# Redesigning a nanobody against the C-type lectin BML-1

The target was the C-type lectin BML-1 from Bungarus multicinctus.

Target sequence: YTCPIDWLPKNGLCYKVFSKHKTWFDAEKYCRKFKPGCHLASLHSNADAVEFSEYISDYLTGRGHVWIGLRDTKKKYIWEWTDRSRTDFLPWRKNQPDHFNNNEFCVEIVNFTGYLQWNDDNCAALRPFLCQCKY

Starting nanobody (both chains numbered sequentially): EVQLVESGGGLVKPGGSLRLSCAASGFTVSTAAMAWFRQAPGKEREFVSAITRKGYTFYVDSVKGRFTISRDNAKNSLYLQMNSLRAEDTAVYYCAAYVFNPRIGDYILYWGQGTLVTVSS

Every structure and every effect on binding described here came from computation, with nothing measured at the bench.

## Trial 1: Y59->M and Y98->H

The nanobody's Y59, in CDR2, only grazed target F112, while Y98 in CDR3 rested against target N46, V50 and L116. With methionine and histidine in their places, the variant badly underperformed the starting design in silico and was dropped.

No reliable binding pose emerged. The smaller, more polar histidine may have covered the hydrophobic V50 and L116 poorly, although either change could have been responsible.

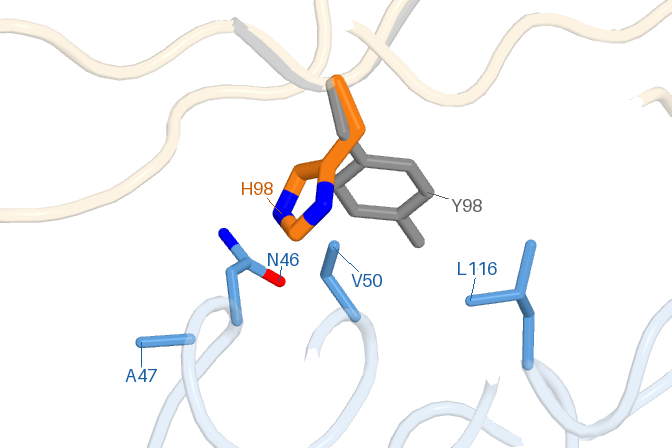
Y98->H laid onto the earlier pose, with the old side chain in gray, the new one in orange, and target N46, A47, V50 and L116 in blue. In every panel, a dashed line is a polar contact in that particular model; a bond that most other predictions lack is treated as absent in the text.

## Trial 2: K54->R and Y107->Q

K54 in CDR2 made a salt bridge with target D58 and a backbone hydrogen bond to target E54. Y107 in CDR3 lay across target N46, A47 and V50, with its backbone bonded to N46. The arginine and glutamine version was expected to be a weaker binder, so the starting design stayed.

The nanobody docked differently. R54 kept the salt bridge and engaged target S57, but Q107 merely brushed target E51. Giving up nonpolar contact at 107 was one plausible cost.

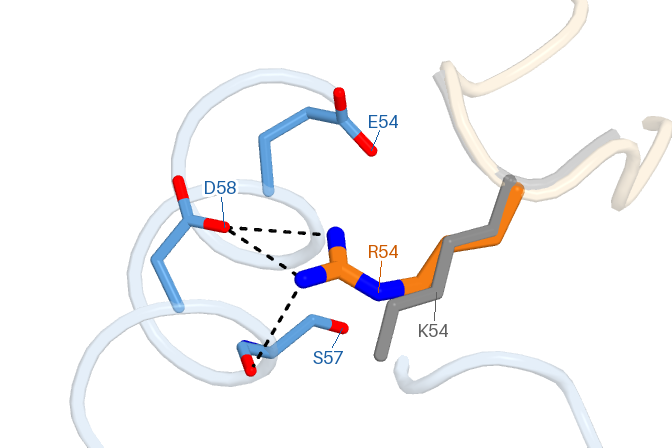
K54->R near target E54, S57 and D58, with the old binder laid onto the new pose.

## Trial 3: Y107->I

This time Y107 alone changed, placing isoleucine where the ring had met target N46, A47 and V50. The variant outperformed the starting design in silico and became the running best.

I107 touched the same residues and kept the backbone bond to N46, suggesting that a branched hydrophobic side chain could cover this stretch of helix. The contacts did not explain the gain, however, and the nanobody's E44 and D106 actually lost interactions.

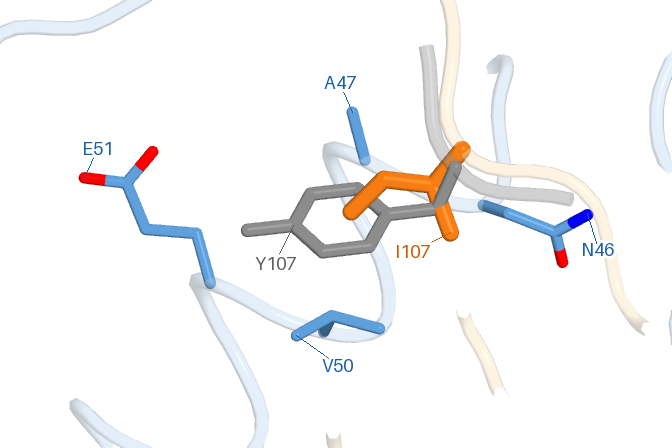
Y107->I beside target N46, A47, V50 and E51.

## Trial 4: T31->R and R53->K

T31 in CDR1 had no steady partner, whereas R53 in CDR2 held target E54 through packing, a backbone hydrogen bond and a salt bridge. Changing them to arginine and lysine left predicted binding about level, and neither change was kept.

R31 found no partner either. K53 lost the salt bridge but retained the other contacts, so that charge pair seemed dispensable.

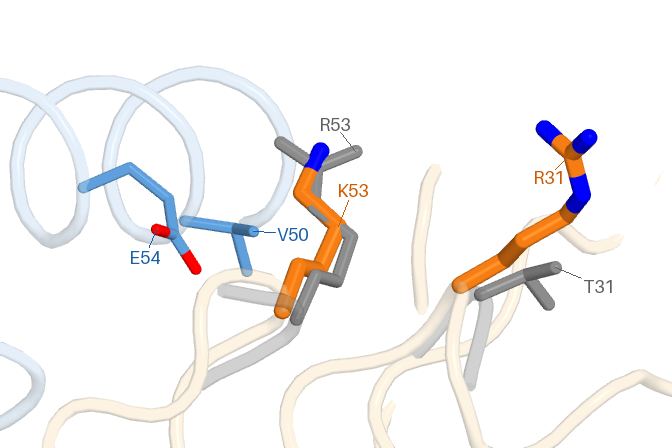
R53->K and T31->R, shown with target V50 and E54.

## Trial 5: Y56->R and I107->Y

Y56 in CDR2 leaned on target S57 and D58 and hydrogen-bonded to D58. It became arginine, while I107, over target N46, A47 and V50, reverted to tyrosine. A much weaker binder was expected, and the running best stood.

Y107 made the same contacts as isoleucine. R56 touched target S57 and T61 but lost D58 despite its complementary charge, and framework E46 lost its salt bridge to target K94. These losses probably added to the cost of undoing trial 3.

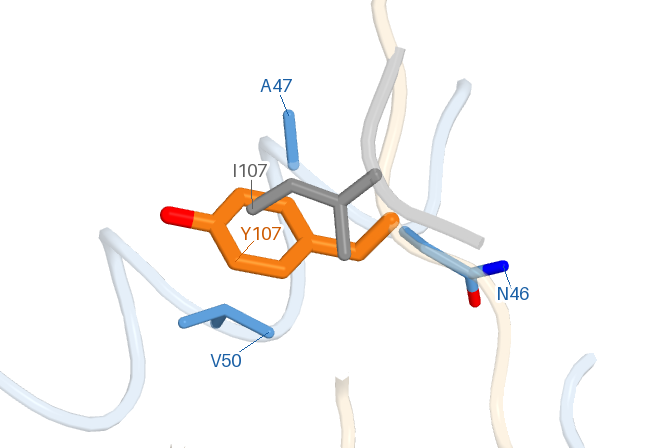
I107->Y next to target N46, A47 and V50.

## Trial 6: Y98->F and L109->Q

Y98, seated against target N46, V50 and L116, lost its hydroxyl, and L109, which skimmed target N46, became glutamine. In silico, the pair underperformed by a wide margin and was discarded.

There was no dependable pose to inspect. The hydroxyl may have mattered, or leucine may have helped support CDR3, but this trial could not separate the two.

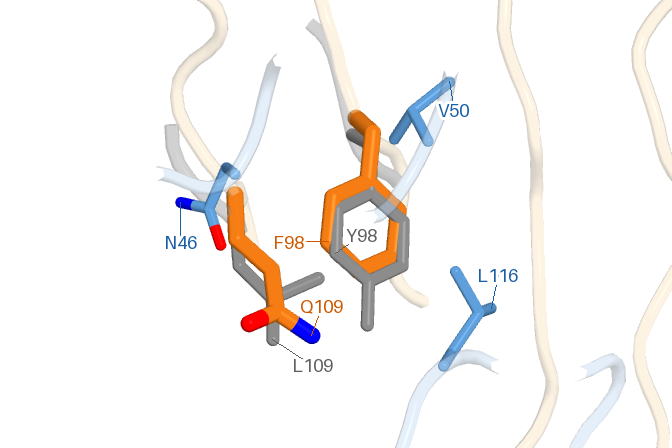
Y98->F and L109->Q with target N46, V50 and L116.

## Trial 7: Y56->E and F58->I

Two CDR2 rings were replaced: Y56, on target S57 and D58, by glutamate, and F58, on target G114 and Y115, by isoleucine. The result was expected to bind far more weakly and was not kept.

The nanobody could not be placed with confidence. Glutamate would plausibly be repelled by the acidic D58, and isoleucine offers less flat surface for covering the target loop.

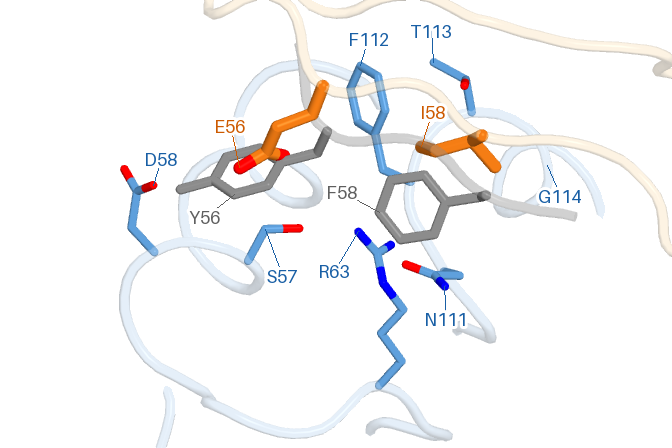
F58->I and Y56->E among target S57, D58, R63 and N111 through G114.

## Trial 8: R53->L and D106->E

Leucine replaced R53, the partner of target E54, and glutamate replaced D106, which lightly touched target S45, N46 and A47. The variant roughly matched the running best in silico and did not displace it.

L53 still lay against E54 and bonded to it through the backbone, while the nanobody's T52 gained a hydrogen bond to the same residue. E106 had no steady contact. Position 53 apparently did not need a charge, perhaps because its backbone did much of the work.

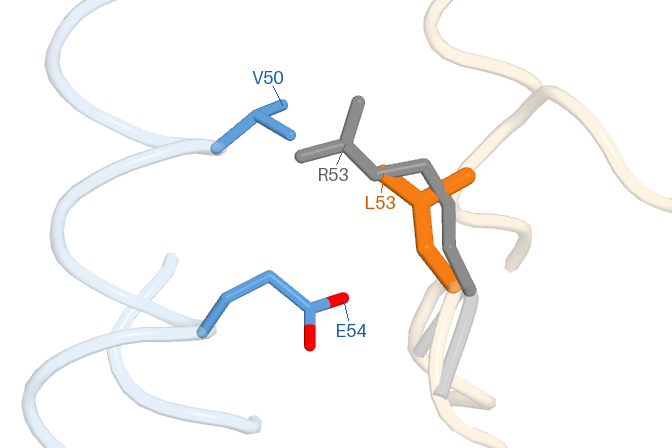
R53->L beside target V50 and E54.

## Trial 9: R53->H and Y56->N

Here R53, on target E54, became histidine, and Y56, on target S57 and D58, became asparagine. This design underperformed heavily in silico and was set aside.

H53 traded the salt bridge for a hydrogen bond to E54, and binder T52 bonded there too. N56, however, hardly reached S57 and D58. The short asparagine looked the likelier problem, though it was not tested alone.

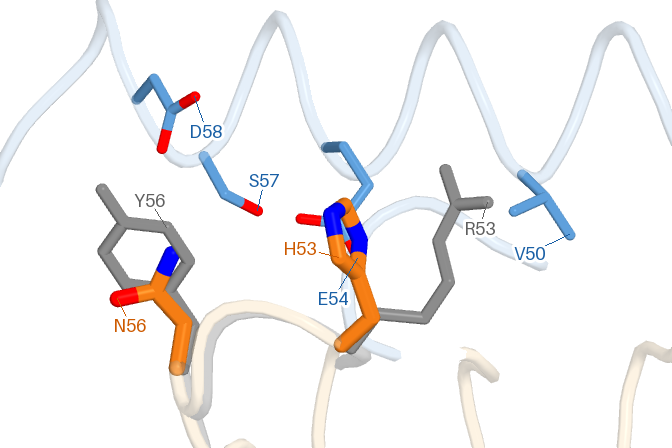
R53->H and Y56->N with target V50, E54, S57 and D58.

## Trial 10: Y56->Q and F58->H

Glutamine took Y56's place by target S57 and D58, and histidine took F58's by target G114 and Y115. The prediction was for a far weaker binder, leaving the running best unchanged.

No trustworthy pose was found. Since neither replacement was acidic, the result suggested that losing these two large rings was costly even without charge repulsion.

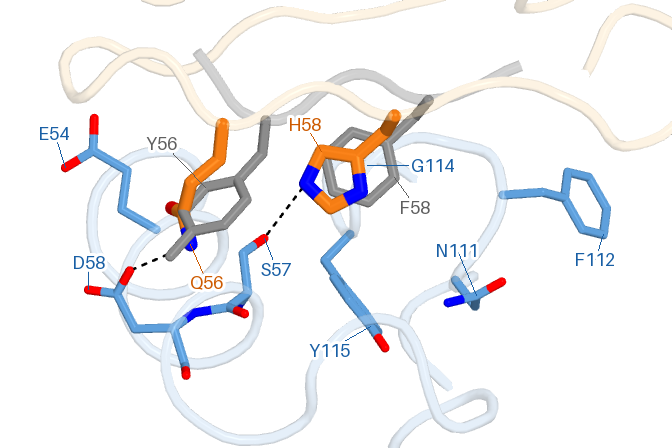
F58->H and Y56->Q near target residues including S57, D58, G114 and Y115.

## Trial 11: Y98->K

Only Y98 changed, swapping the ring that met target N46, V50 and L116 for lysine. That was enough to make the design greatly underperform in silico, and tyrosine stayed.

The pose became uncertain, and here the effect belonged to one position. A flexible, charged side chain was probably a poor match for a largely hydrophobic patch.

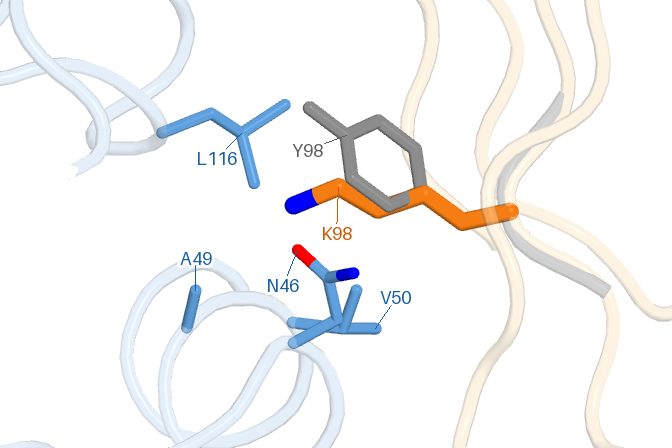
Y98->K laid onto the earlier pose, with target N46, A49, V50 and L116.

## Trial 12: A33->F and R53->K

A33 in CDR1, which scarcely reached target V50, grew into phenylalanine, while R53, on target E54, became lysine. This variant was expected to be a stronger binder, and both changes joined I107 in the running best.

F33 nestled against target V50, S53, G114 and L116. K53 kept only its backbone bond to E54, and binder T52 and K54 gained hydrogen bonds to that residue. Filling unused space with a ring was the likely benefit, given that R53->K had been part of a neutral pair in trial 4, but A33->F was not tested alone.

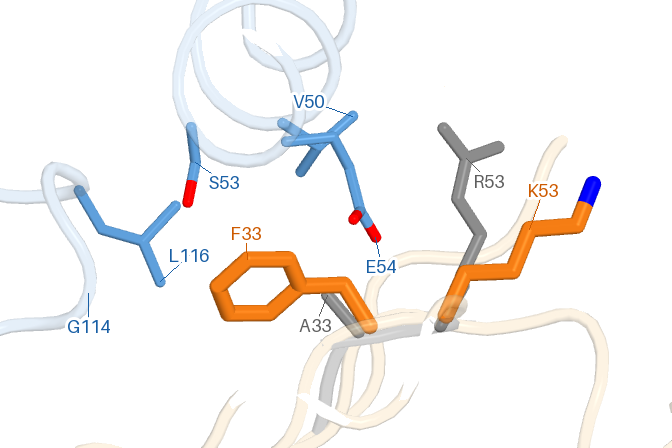
A33->F and R53->K with target V50, S53, E54, G114 and L116.

## Trial 13: Y56->F and N101->D

Y56 gave up the hydroxyl that bonded to target D58, and N101, a CDR3 residue without a steady partner, became aspartate. The variant underperformed sharply in silico and was dropped.

F56 still rested on target S57 and D58, but the hydrogen bond was gone. A ring alone may therefore have been insufficient, although an indirect effect of the new charge at 101 could not be excluded.

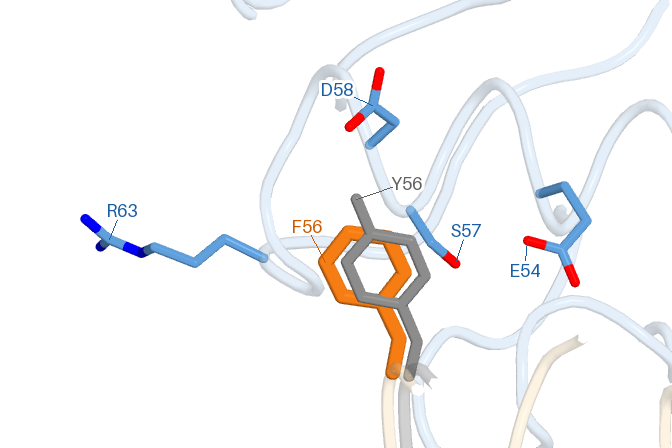
Y56->F beside target E54, S57, D58 and R63.

## Trial 14: T31->R and G105->D

Neither T31 nor G105 consistently touched the target. With arginine and aspartate there, binding was expected to be about the same, and the running best was retained.

The new side chains also lacked steady contacts, which probably explained why the added charges mattered so little.

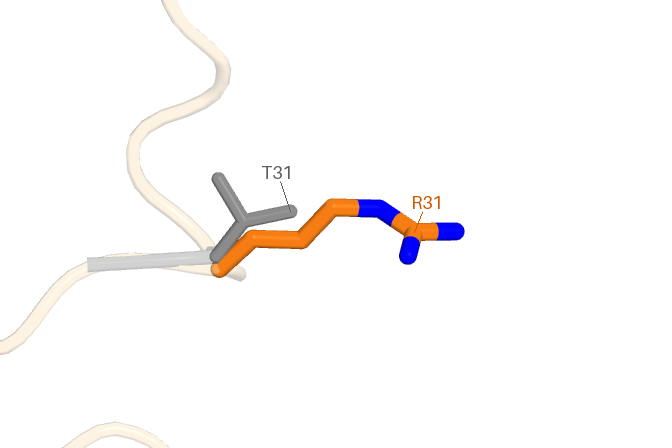
T31->R, with no target residue close enough to draw.

## Trial 15: F58->W and I107->M

F58, now against target R63, G114 and Y115, was enlarged to tryptophan, and I107, on target N46 and A47, became methionine. Together they were expected to make a much weaker binder, and neither was kept.

No convincing pose remained to explain why. Tryptophan might have been too bulky for its site, or the flexible methionine might have sat less well on the helix.

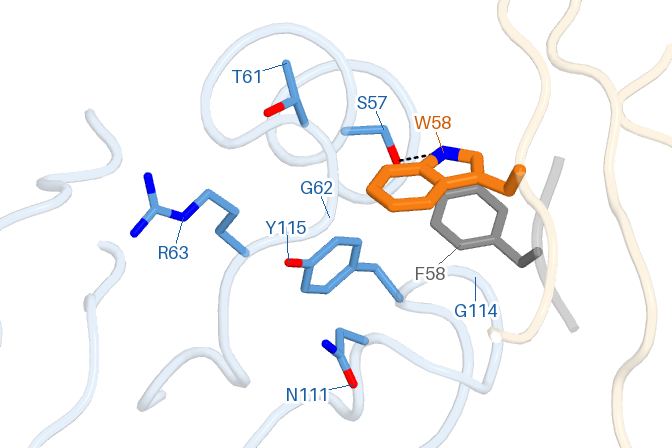
F58->W among target residues including S57, R63, G114 and Y115.

## Trial 16: F100->P and I107->Y

F100 in CDR3, with no steady target contact, became proline, and I107, on target N46 and A47, returned to tyrosine. The combination outperformed the running best in silico and took its place.

P100 made no steady contact, but Y107 added packing against target V50 and a hydrogen bond to target E51. Binder K53 formed a salt bridge with E51, and binder D106 bonded to the backbone of N46. Because isoleucine had beaten tyrosine earlier, the preference seemed to depend on context. Proline may have reshaped the loop, or the changes from trial 12 may have altered the fit.

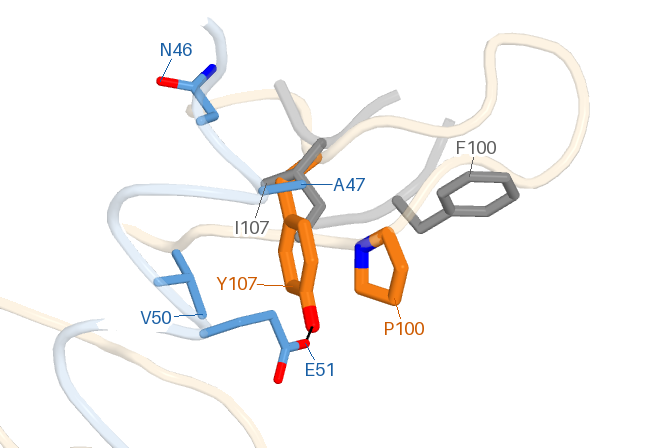
I107->Y and F100->P with target N46, A47, V50 and E51.

## Trial 17: F33->L and D106->N

Leucine replaced F33, which touched target V50, S53 and L116, and asparagine replaced D106, which bonded to the backbones of target N46 and A47. Predicted binding was far weaker, so both changes were discarded.

L33 no longer reached S53, and N106 kept only the bond to A47. Binder E44, F47 and F58 also lost contacts. A smaller side chain at 33 and the lost charge at 106 could each have loosened the fit.

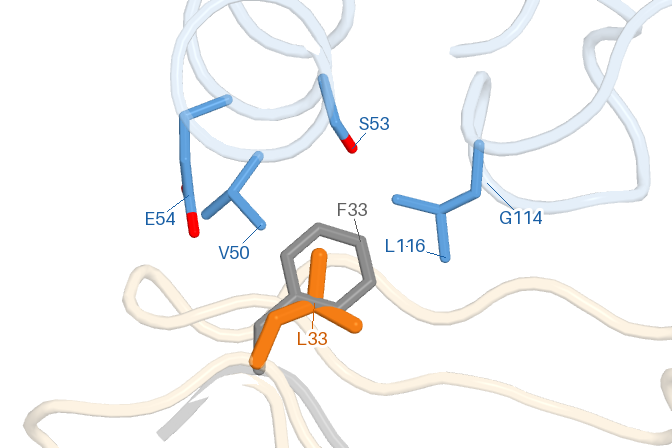
F33->L near target V50, S53, E54, G114 and L116.

## Trial 18: F33->Y and Y56->R

F33, against target V50, S53 and L116, gained a hydroxyl, while Y56, on target S57 and D58, became arginine. The variant underperformed in silico and was not adopted.

Y33 kept its packing and added hydrogen bonds to S53 and the backbone of target G114. R56 bonded to the backbone of S57 and formed a salt bridge with D58. Meanwhile, binder T52 lost its bond to target E54, and F58 lost target R63. The new polar contacts may not have repaid the cost of shedding water and removing the ring at 56.

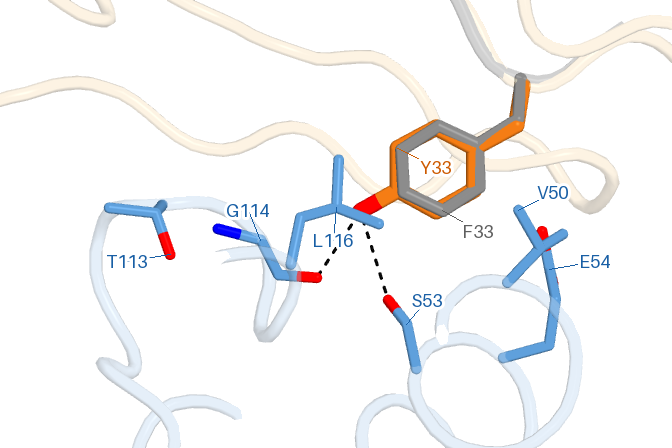
F33->Y with target V50, S53, E54, T113, G114 and L116.

## The final design

The overall best came from trial 16 and was expected to be a far stronger binder than the start. It carried A33->F, R53->K and F100->P, with position 107 back at its original tyrosine.

Final sequence: EVQLVESGGGLVKPGGSLRLSCAASGFTVSTAFMAWFRQAPGKEREFVSAITKKGYTFYVDSVKGRFTISRDNAKNSLYLQMNSLRAEDTAVYYCAAYVPNPRIGDYILYWGQGTLVTVSS

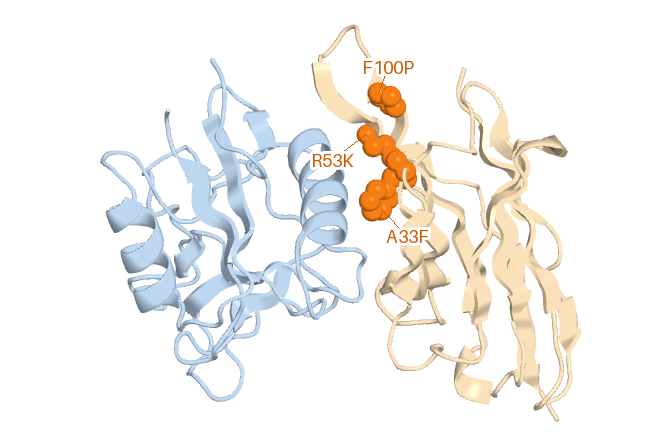
The final complex, with the target in pale blue, the binder in pale orange, and side chains that differ from the start as orange spheres.

## What BML-1 wants from a binder

The predictions favored aromatic coverage of target V50 and L116, supplied by the binder's F33 and Y98. Position 107 accepted isoleucine or tyrosine over target N46 and A47, with tyrosine preferred in the design that also carried P100.

Along the acidic part of the target helix, they favored Y56, which offered both a ring and a hydrogen bond to target D58, with K54 supplying a salt bridge. Binder F58 covered target G114 and Y115. The unchanged framework also took part, with E44 and E46 at target K94, and F47 and V60 at target F112. Binder position 53 tolerated several side chains while keeping its backbone bond to target E54, and positions 31 and 105 tolerated charge.

The clearest thing to avoid was lysine at 98. Every variant that replaced Y56, F58 or Y98 was predicted to bind more weakly, as were those with leucine or tyrosine in place of F33, although nearly all carried a second change. Overall, the predictions favored well-fitting rings, and extra polar contacts did not reliably make up for losing one.